# Substitutions in a minibinder against acylphosphatase

The target was acylphosphatase from Lactobacillaceae.

Target sequence: MRTVALTVFGRVQGVGFRYATKIAADQCDVNGIVRNLLNGAVYIEASGASAKIAKFIGKIKQSPTPYGKVTRIDLVDLQPKHYTDFRITN

Starting binder: NSPKFSEEEIKMIIKDAEEMLKEAENMSKEEIELMLQILREPIEHLKEQGNKYYKKMEKIYKEVEKILAQ

The two are predicted to dock like this:
């Protein structure tokens, strides 16, 4: 069980990124949250098996929406958190 | 097997669609075509769930389509 926080920079707000992140999370069988930050970034927490987390990170790096563009991701490993679903929180 | 969305999540998805429409007037034809692809999947998911907001999403989709047709 691995829990990560991603802060995703680029053209990521107002382009369907949060919707596509939730779809990608469900496809990878990871749970957590995604939300917009005031600085224009998208913040993600994802929890699941390490291999599923790695697959999920790969999808985010490639931008899960065609019009979105990811220019930088800040990744932090967190203490394990239990999430029962993946939700858009803001 | 489609993910379910709460009403709050749907409002956020609609807000993103409105931002896409606002930006579409300044985009290339190729970029507008990508925006239409982005919009179709949420509309289909909302329809499958019987969510009344799919009609608002369809209206936005048609507005973006009009810009592409110019």
């Amino acid at each position: 069980m691995r829990t990560v926080a991603l802060t995703v920079f680029g053209r990521v707000q107002g382009v369907g990124f949060r919707y596509a992140t939730k779809i990608a999370a469900d496809q990878c069988d990871v749970n957590g949250i995604v939300r917009n930050l005031l600085n224009g970034a998208v913040y993600i927490e994802a929890s699941g098996a390490s291999a599923k987390i790695a697959k999920f990170i790969g999808k985010i790096k490639q931008s899960p929406t065609p019009y979105g563009k990811v220019t930088r991701i800040d990744l932090v490993d967190l203490q394990p958190k239990h999430y029962t679903d993946f939700r858009i929180t803001n | 097997n489609s993910p379910k969305f709460s009403e709050e999540e749907i409002k956020m998805i609609i807000k993103d669609a409105e931002e896409m429409l606002k930006e579409a007037e300044n985009m290339s034809k190729e970029e507008i075509e990508l925006m239409l692809q982005i919009l179709r999947e949420p509309i289909e998911h909302l329809k499958e769930q019987g969510n009344k907001y799919y009609k608002k999403m369809e209206k936005i989709y048609k507005e973006v389509e009009k810009i592409l047709a110019q």

All structures and binding outcomes described here were computed rather than measured.

Step 1. E9R and M20L changed the binder's first helix. E9 had formed a salt bridge with target K22 and a hydrogen bond to the backbone of target I88, while M20 lay against target G14 and V15. The variant was predicted to be a far weaker binder than the starting design, which remained the current lead. It could not be placed reliably. Arginine may have repelled target K22, although its effect was not separated from that of M20L.

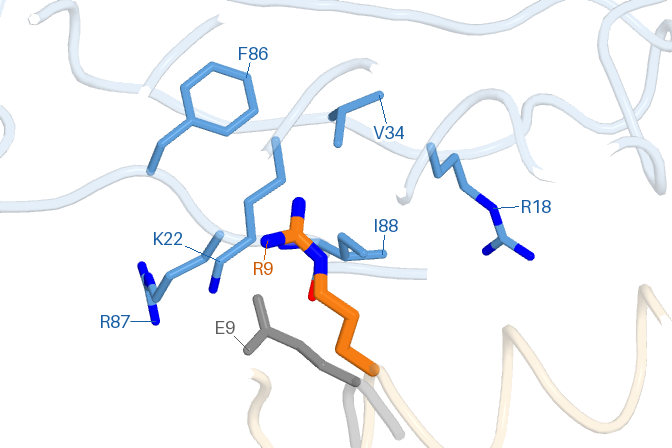
E9R overlaid on the earlier pose, with the old side chain gray, the new one orange, and target residues including K22 and I88 blue. These views use one predicted model apiece and draw its polar contacts as dashes; the text goes by what most predictions agree on, which may be fewer bonds.

Step 2. F5Y altered a binder loop residue resting on target Y19 and K22, and H45A replaced a second-helix histidine hydrogen-bonded to that same tyrosine. Introducing the pair sharply decreased predicted affinity. No dependable binding geometry emerged; the missing hydrogen bond, the added hydroxyl, or both could have been responsible.

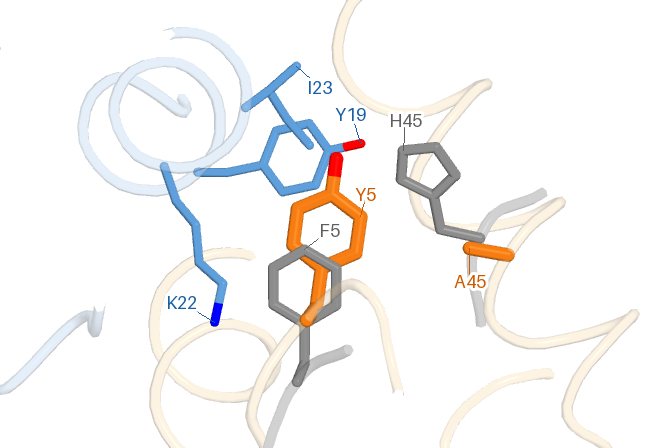
F5Y and H45A overlaid on the earlier pose, beside target Y19, K22 and I23.

Step 3. N1S changed the binder's first residue, which had no stable contact, and P42A replaced a second-helix proline touching target Y19. The variant gave a predicted affinity gain and became the current lead. Binder S1 only grazed target D26, and A42 still touched target Y19. These contacts explained little, but alanine may have steadied the helix by restoring the backbone hydrogen-bond donor that proline lacks.

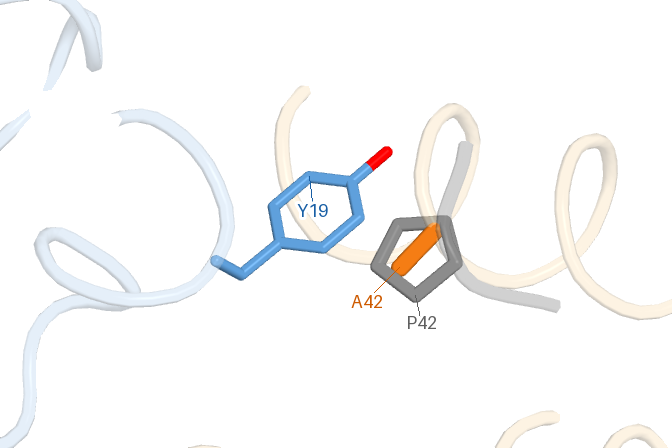
P42A beside target Y19.

Step 4. F5I and H45V replaced two binder rings: F5 lay against target Y19 and K22, while H45 hydrogen-bonded to target Y19 and touched target I23. Owing to these substitutions, the modelled complex weakened greatly. Its arrangement was uncertain, but the shorter, branched side chains perhaps could not cover the target helix as the rings had.

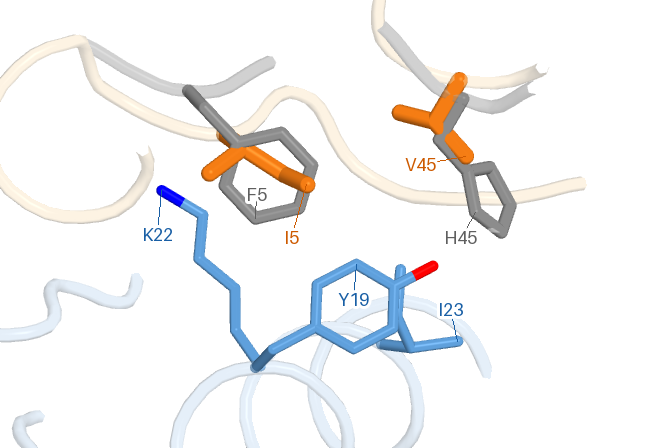
F5I and H45V overlaid on the earlier pose, near target Y19, K22 and I23.

Step 5. F5I, at the same contact with target Y19 and K22, was paired with L34H, at a second-helix position touching target P66. Swapped into the current lead, they severely impaired predicted binding. Binder I5 hardly reached its partners and H45 lost target I23, whereas H34 kept its contact. This suggested, without isolating it, a need for phenylalanine's reach at position 5.

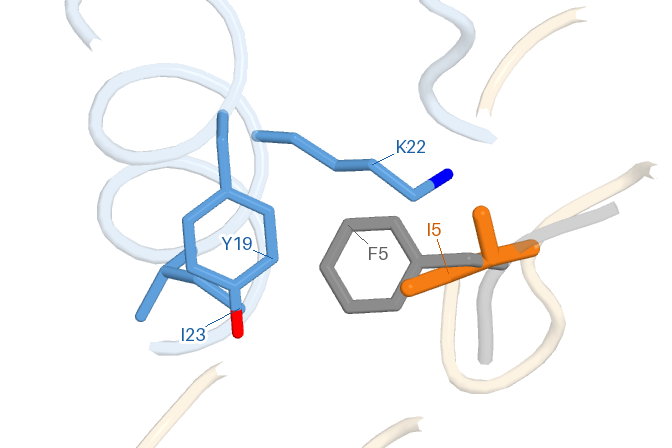
F5I with target Y19, K22 and I23.

Step 6. M12F alone replaced a first-helix methionine lying against the target's terminal I88, T89 and N90. The variant was the stronger binder in the prediction and became the current lead. F12 kept those partners, binder D16 gained packing and a hydrogen bond with the backbone of target G16, and binder L34 reached target Y67. The stiffer, broader ring probably seated the whole binder better.

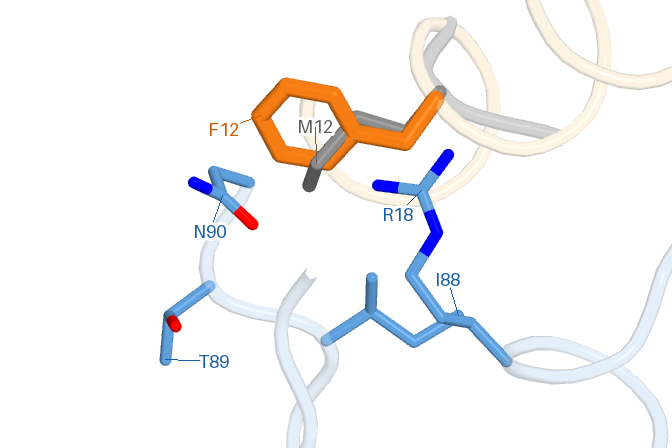
M12F with target R18, I88, T89 and N90.

Step 7. P3V changed a binder loop residue touching target K22, I23 and D26, and K15E reversed a first-helix charge that had no steady partner. Introducing both increased predicted affinity, and they were carried forward. V3 kept the same neighbours, while E15 formed a salt bridge with target R18, a plausible source of the gain, though V3 may have contributed. Binder E41 also gained a backbone hydrogen bond to target Y19, and binder F5 lost a contact with target I23.

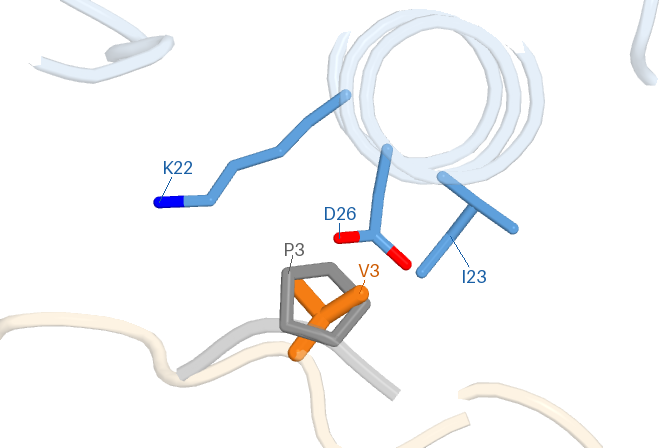
P3V with target K22, I23 and D26.

Step 8. E9D shortened the binder acid that engaged target K22 and I88, and M20F enlarged the residue against target V15. The result was a large predicted affinity loss. D9 preserved the old interactions, and F20 spread across target G14, V15 and G16, but binder D16 lost its hold on both glycines. The ring may have crowded D16 away from that loop, though a cost from the shorter acid remained possible.

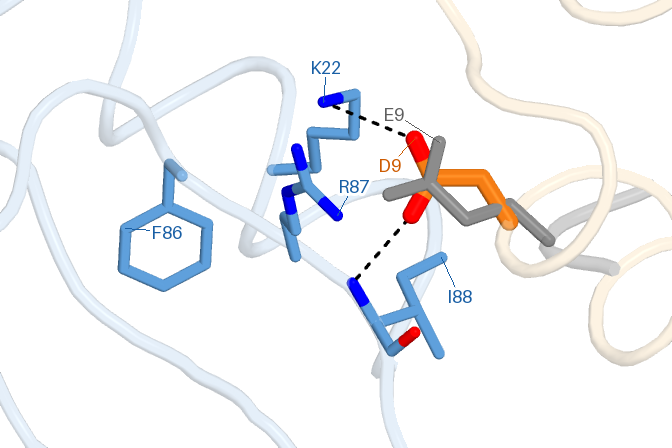
E9D with target K22, F86, R87 and I88.

Step 9. M20L changed the binder's contact with target V15, and I38T replaced a second-helix isoleucine lying on target Y19 and P66. With these substitutions, the modelled complex weakened. L20 touched target V15 and Y67, but T38 only brushed target P66, and binder L34 and M35 both lost target Y67. Smaller, more polar threonine probably loosened this hydrophobic patch, although leucine could also have disturbed it.

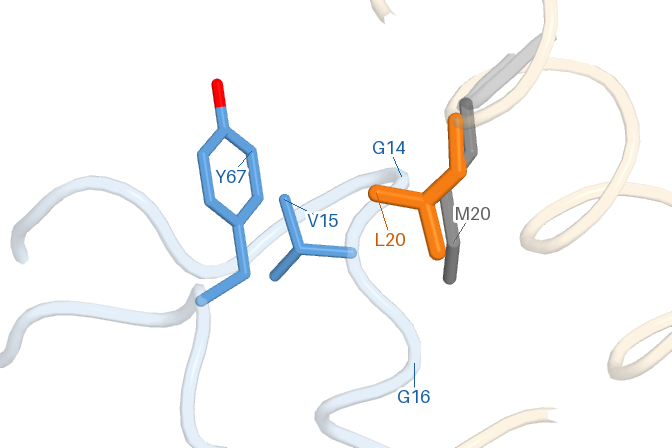
M20L with target G14, V15, G16 and Y67.

Step 10. E9L and E41I made two binder acids hydrophobic. E9 had bonded to target K22 and I88, and E41 had packed against target Y19 and made a backbone hydrogen bond to it. Placed in the current lead, the pair greatly impaired predicted binding. The model gave no trustworthy placement. A likely cause was leucine's inability to make either polar interaction of E9.

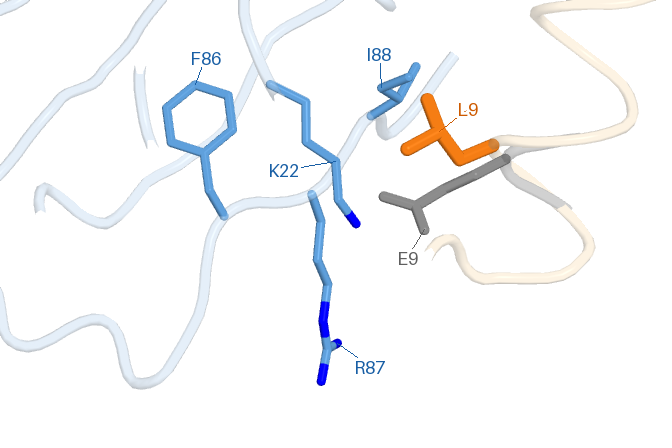
E9L overlaid on the earlier pose, near target K22 and I88.

Step 11. V3E put an acid where the binder touched target K22, I23 and D26, and F12V shrank the residue covering target I88, T89 and N90. This variant was computed to bind far more weakly. Binder E3 left its site and merely skimmed target R87, and binder K4 switched its backbone hydrogen bond from target K22 to R87. V12 lost target T89. Repulsion from target D26 and the missing ring may both have contributed.

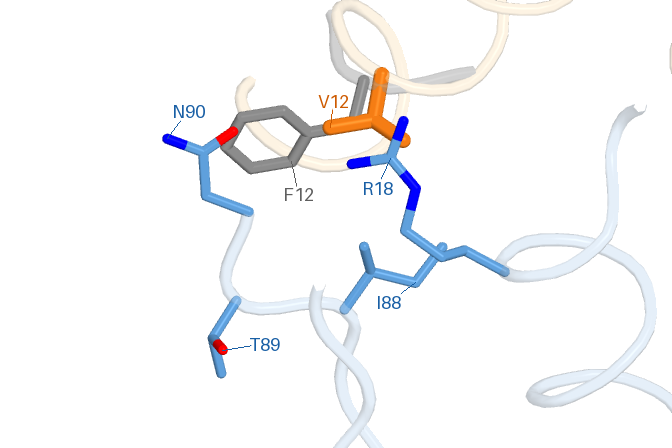
F12V with target R18, I88, T89 and N90.

Step 12. M27P changed the binder loop between the first two helices, where methionine touched target Y67, and L34I altered a contact with target P66 and Y67. Introducing them greatly decreased expected affinity. With no reliable structure, contacts could not explain why. Proline might have distorted the loop, or isoleucine's branching might have fitted the helix poorly.

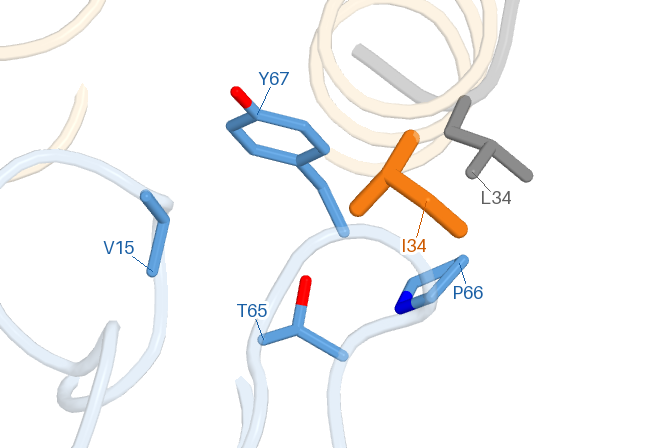
L34I overlaid on the earlier pose, near target P66 and Y67.

Step 13. F12Y added a hydroxyl to the binder ring on target I88, T89 and N90, and E15Q neutralized the acid paired with target R18. Predicted affinity came out about equal, and the current lead was retained. Y12 kept the packing but lacked the backbone hydrogen bond that F12 had made to target R18, while Q15 hydrogen-bonded to that arginine. Both substitutions appeared tolerable, unless their effects cancelled.

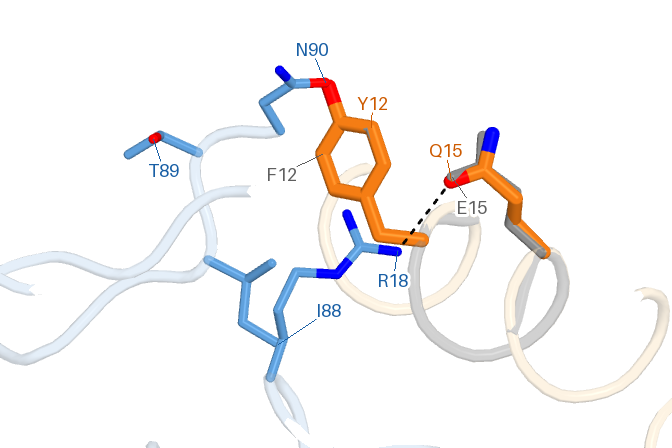
F12Y and E15Q with target R18, I88, T89 and N90.

Step 14. D16G removed a binder side chain that bridged to target R18 and engaged target G14 and G16, while E31Q changed a second-helix contact with target Y67. Owing to the pair, the predicted complex weakened drastically. The binder adopted a different orientation, its new glycine grazing target P66 and Y67 and its Q31 grazing target I23 and Q27. Losing the aspartate plausibly removed an anchor, and glycine may also have loosened the helix.

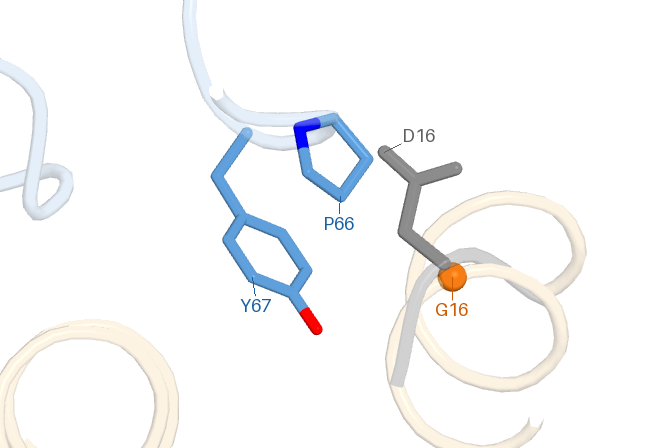
D16G with the old binder overlaid on the new pose, near target P66 and Y67.

Step 15. E41V replaced the binder glutamate against target Y19, and I43V trimmed a nearby residue with no lasting target contact. Swapped into the current lead, they boosted predicted binding and were kept. V41 scarcely met target Y19 and lost the backbone hydrogen bond, V43 still had no steady partner, and binder H45 shifted its packing from target I23 to Y19. The smaller V41 perhaps let the histidine settle against the tyrosine, but the contacts did not clearly explain the gain.

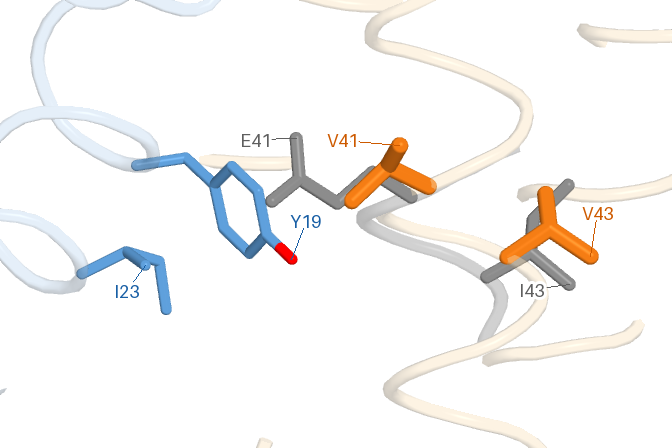
E41V and I43V with target Y19 and I23.

Step 16. E9I replaced the binder acid bonded to target K22 and I88, and M20Y replaced the methionine on target V15. Built from the current lead, the variant was a far weaker binder by prediction and was set aside. It found no well-defined position. Lost polar bonds at position 9 and excess bulk at position 20 were both plausible causes.

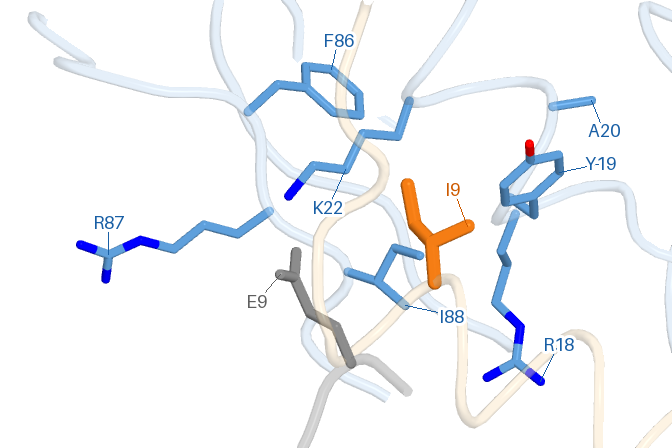
E9I overlaid on the earlier pose, near target R18, Y19, K22 and I88.

The best design came from step 15 and was predicted to bind far better than the start, with a confidently modelled interface. It carried N1S, P3V, M12F, K15E, E41V, P42A and I43V.

Final binder: SSVKFSEEEIKFIIEDAEEMLKEAENMSKEEIELMLQILRVAVEHLKEQGNKYYKKMEKIYKEVEKILAQ

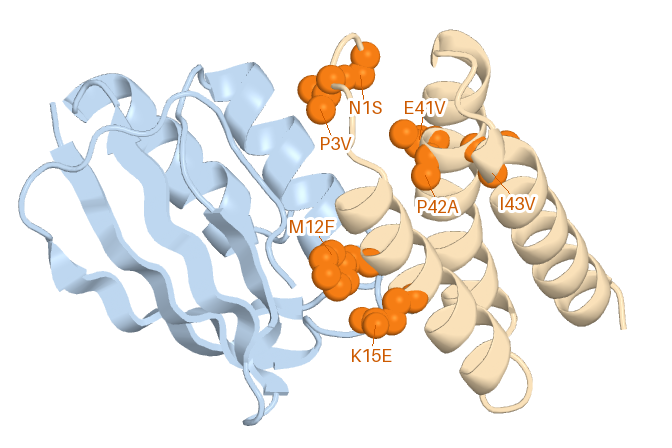
The whole final complex, with the target pale blue, the binder pale orange, and side chains that differ from the start as orange spheres.

Along the binder's first helix, the predictions favored acids facing the target's basic side chains and exposed backbone: E9 for target K22 and I88, and D16 for target R18, G14 and G16. Binder position 15 suited glutamate, or apparently glutamine, beside target R18. An aromatic ring at binder position 12, covering target I88 to N90, had the clearest support, because only M12F was tested alone.

Elsewhere they favored mostly hydrophobic packing. Binder V3, F5, I38, A42 and the hydrogen-bonding H45 lined the target helix bearing Y19, with a small valine at binder position 41. Binder M20 met target V15, and binder M27 and L34 met the target loop bearing P66 and Y67.

The changes to avoid were inferred from paired substitutions and were therefore less certain. The predictions disfavored removing the acids at binder positions 9 and 16, replacing F5, M20 or H45, shrinking F12 or I38, putting an acid at position 3, and combining proline at 27 with isoleucine at 34.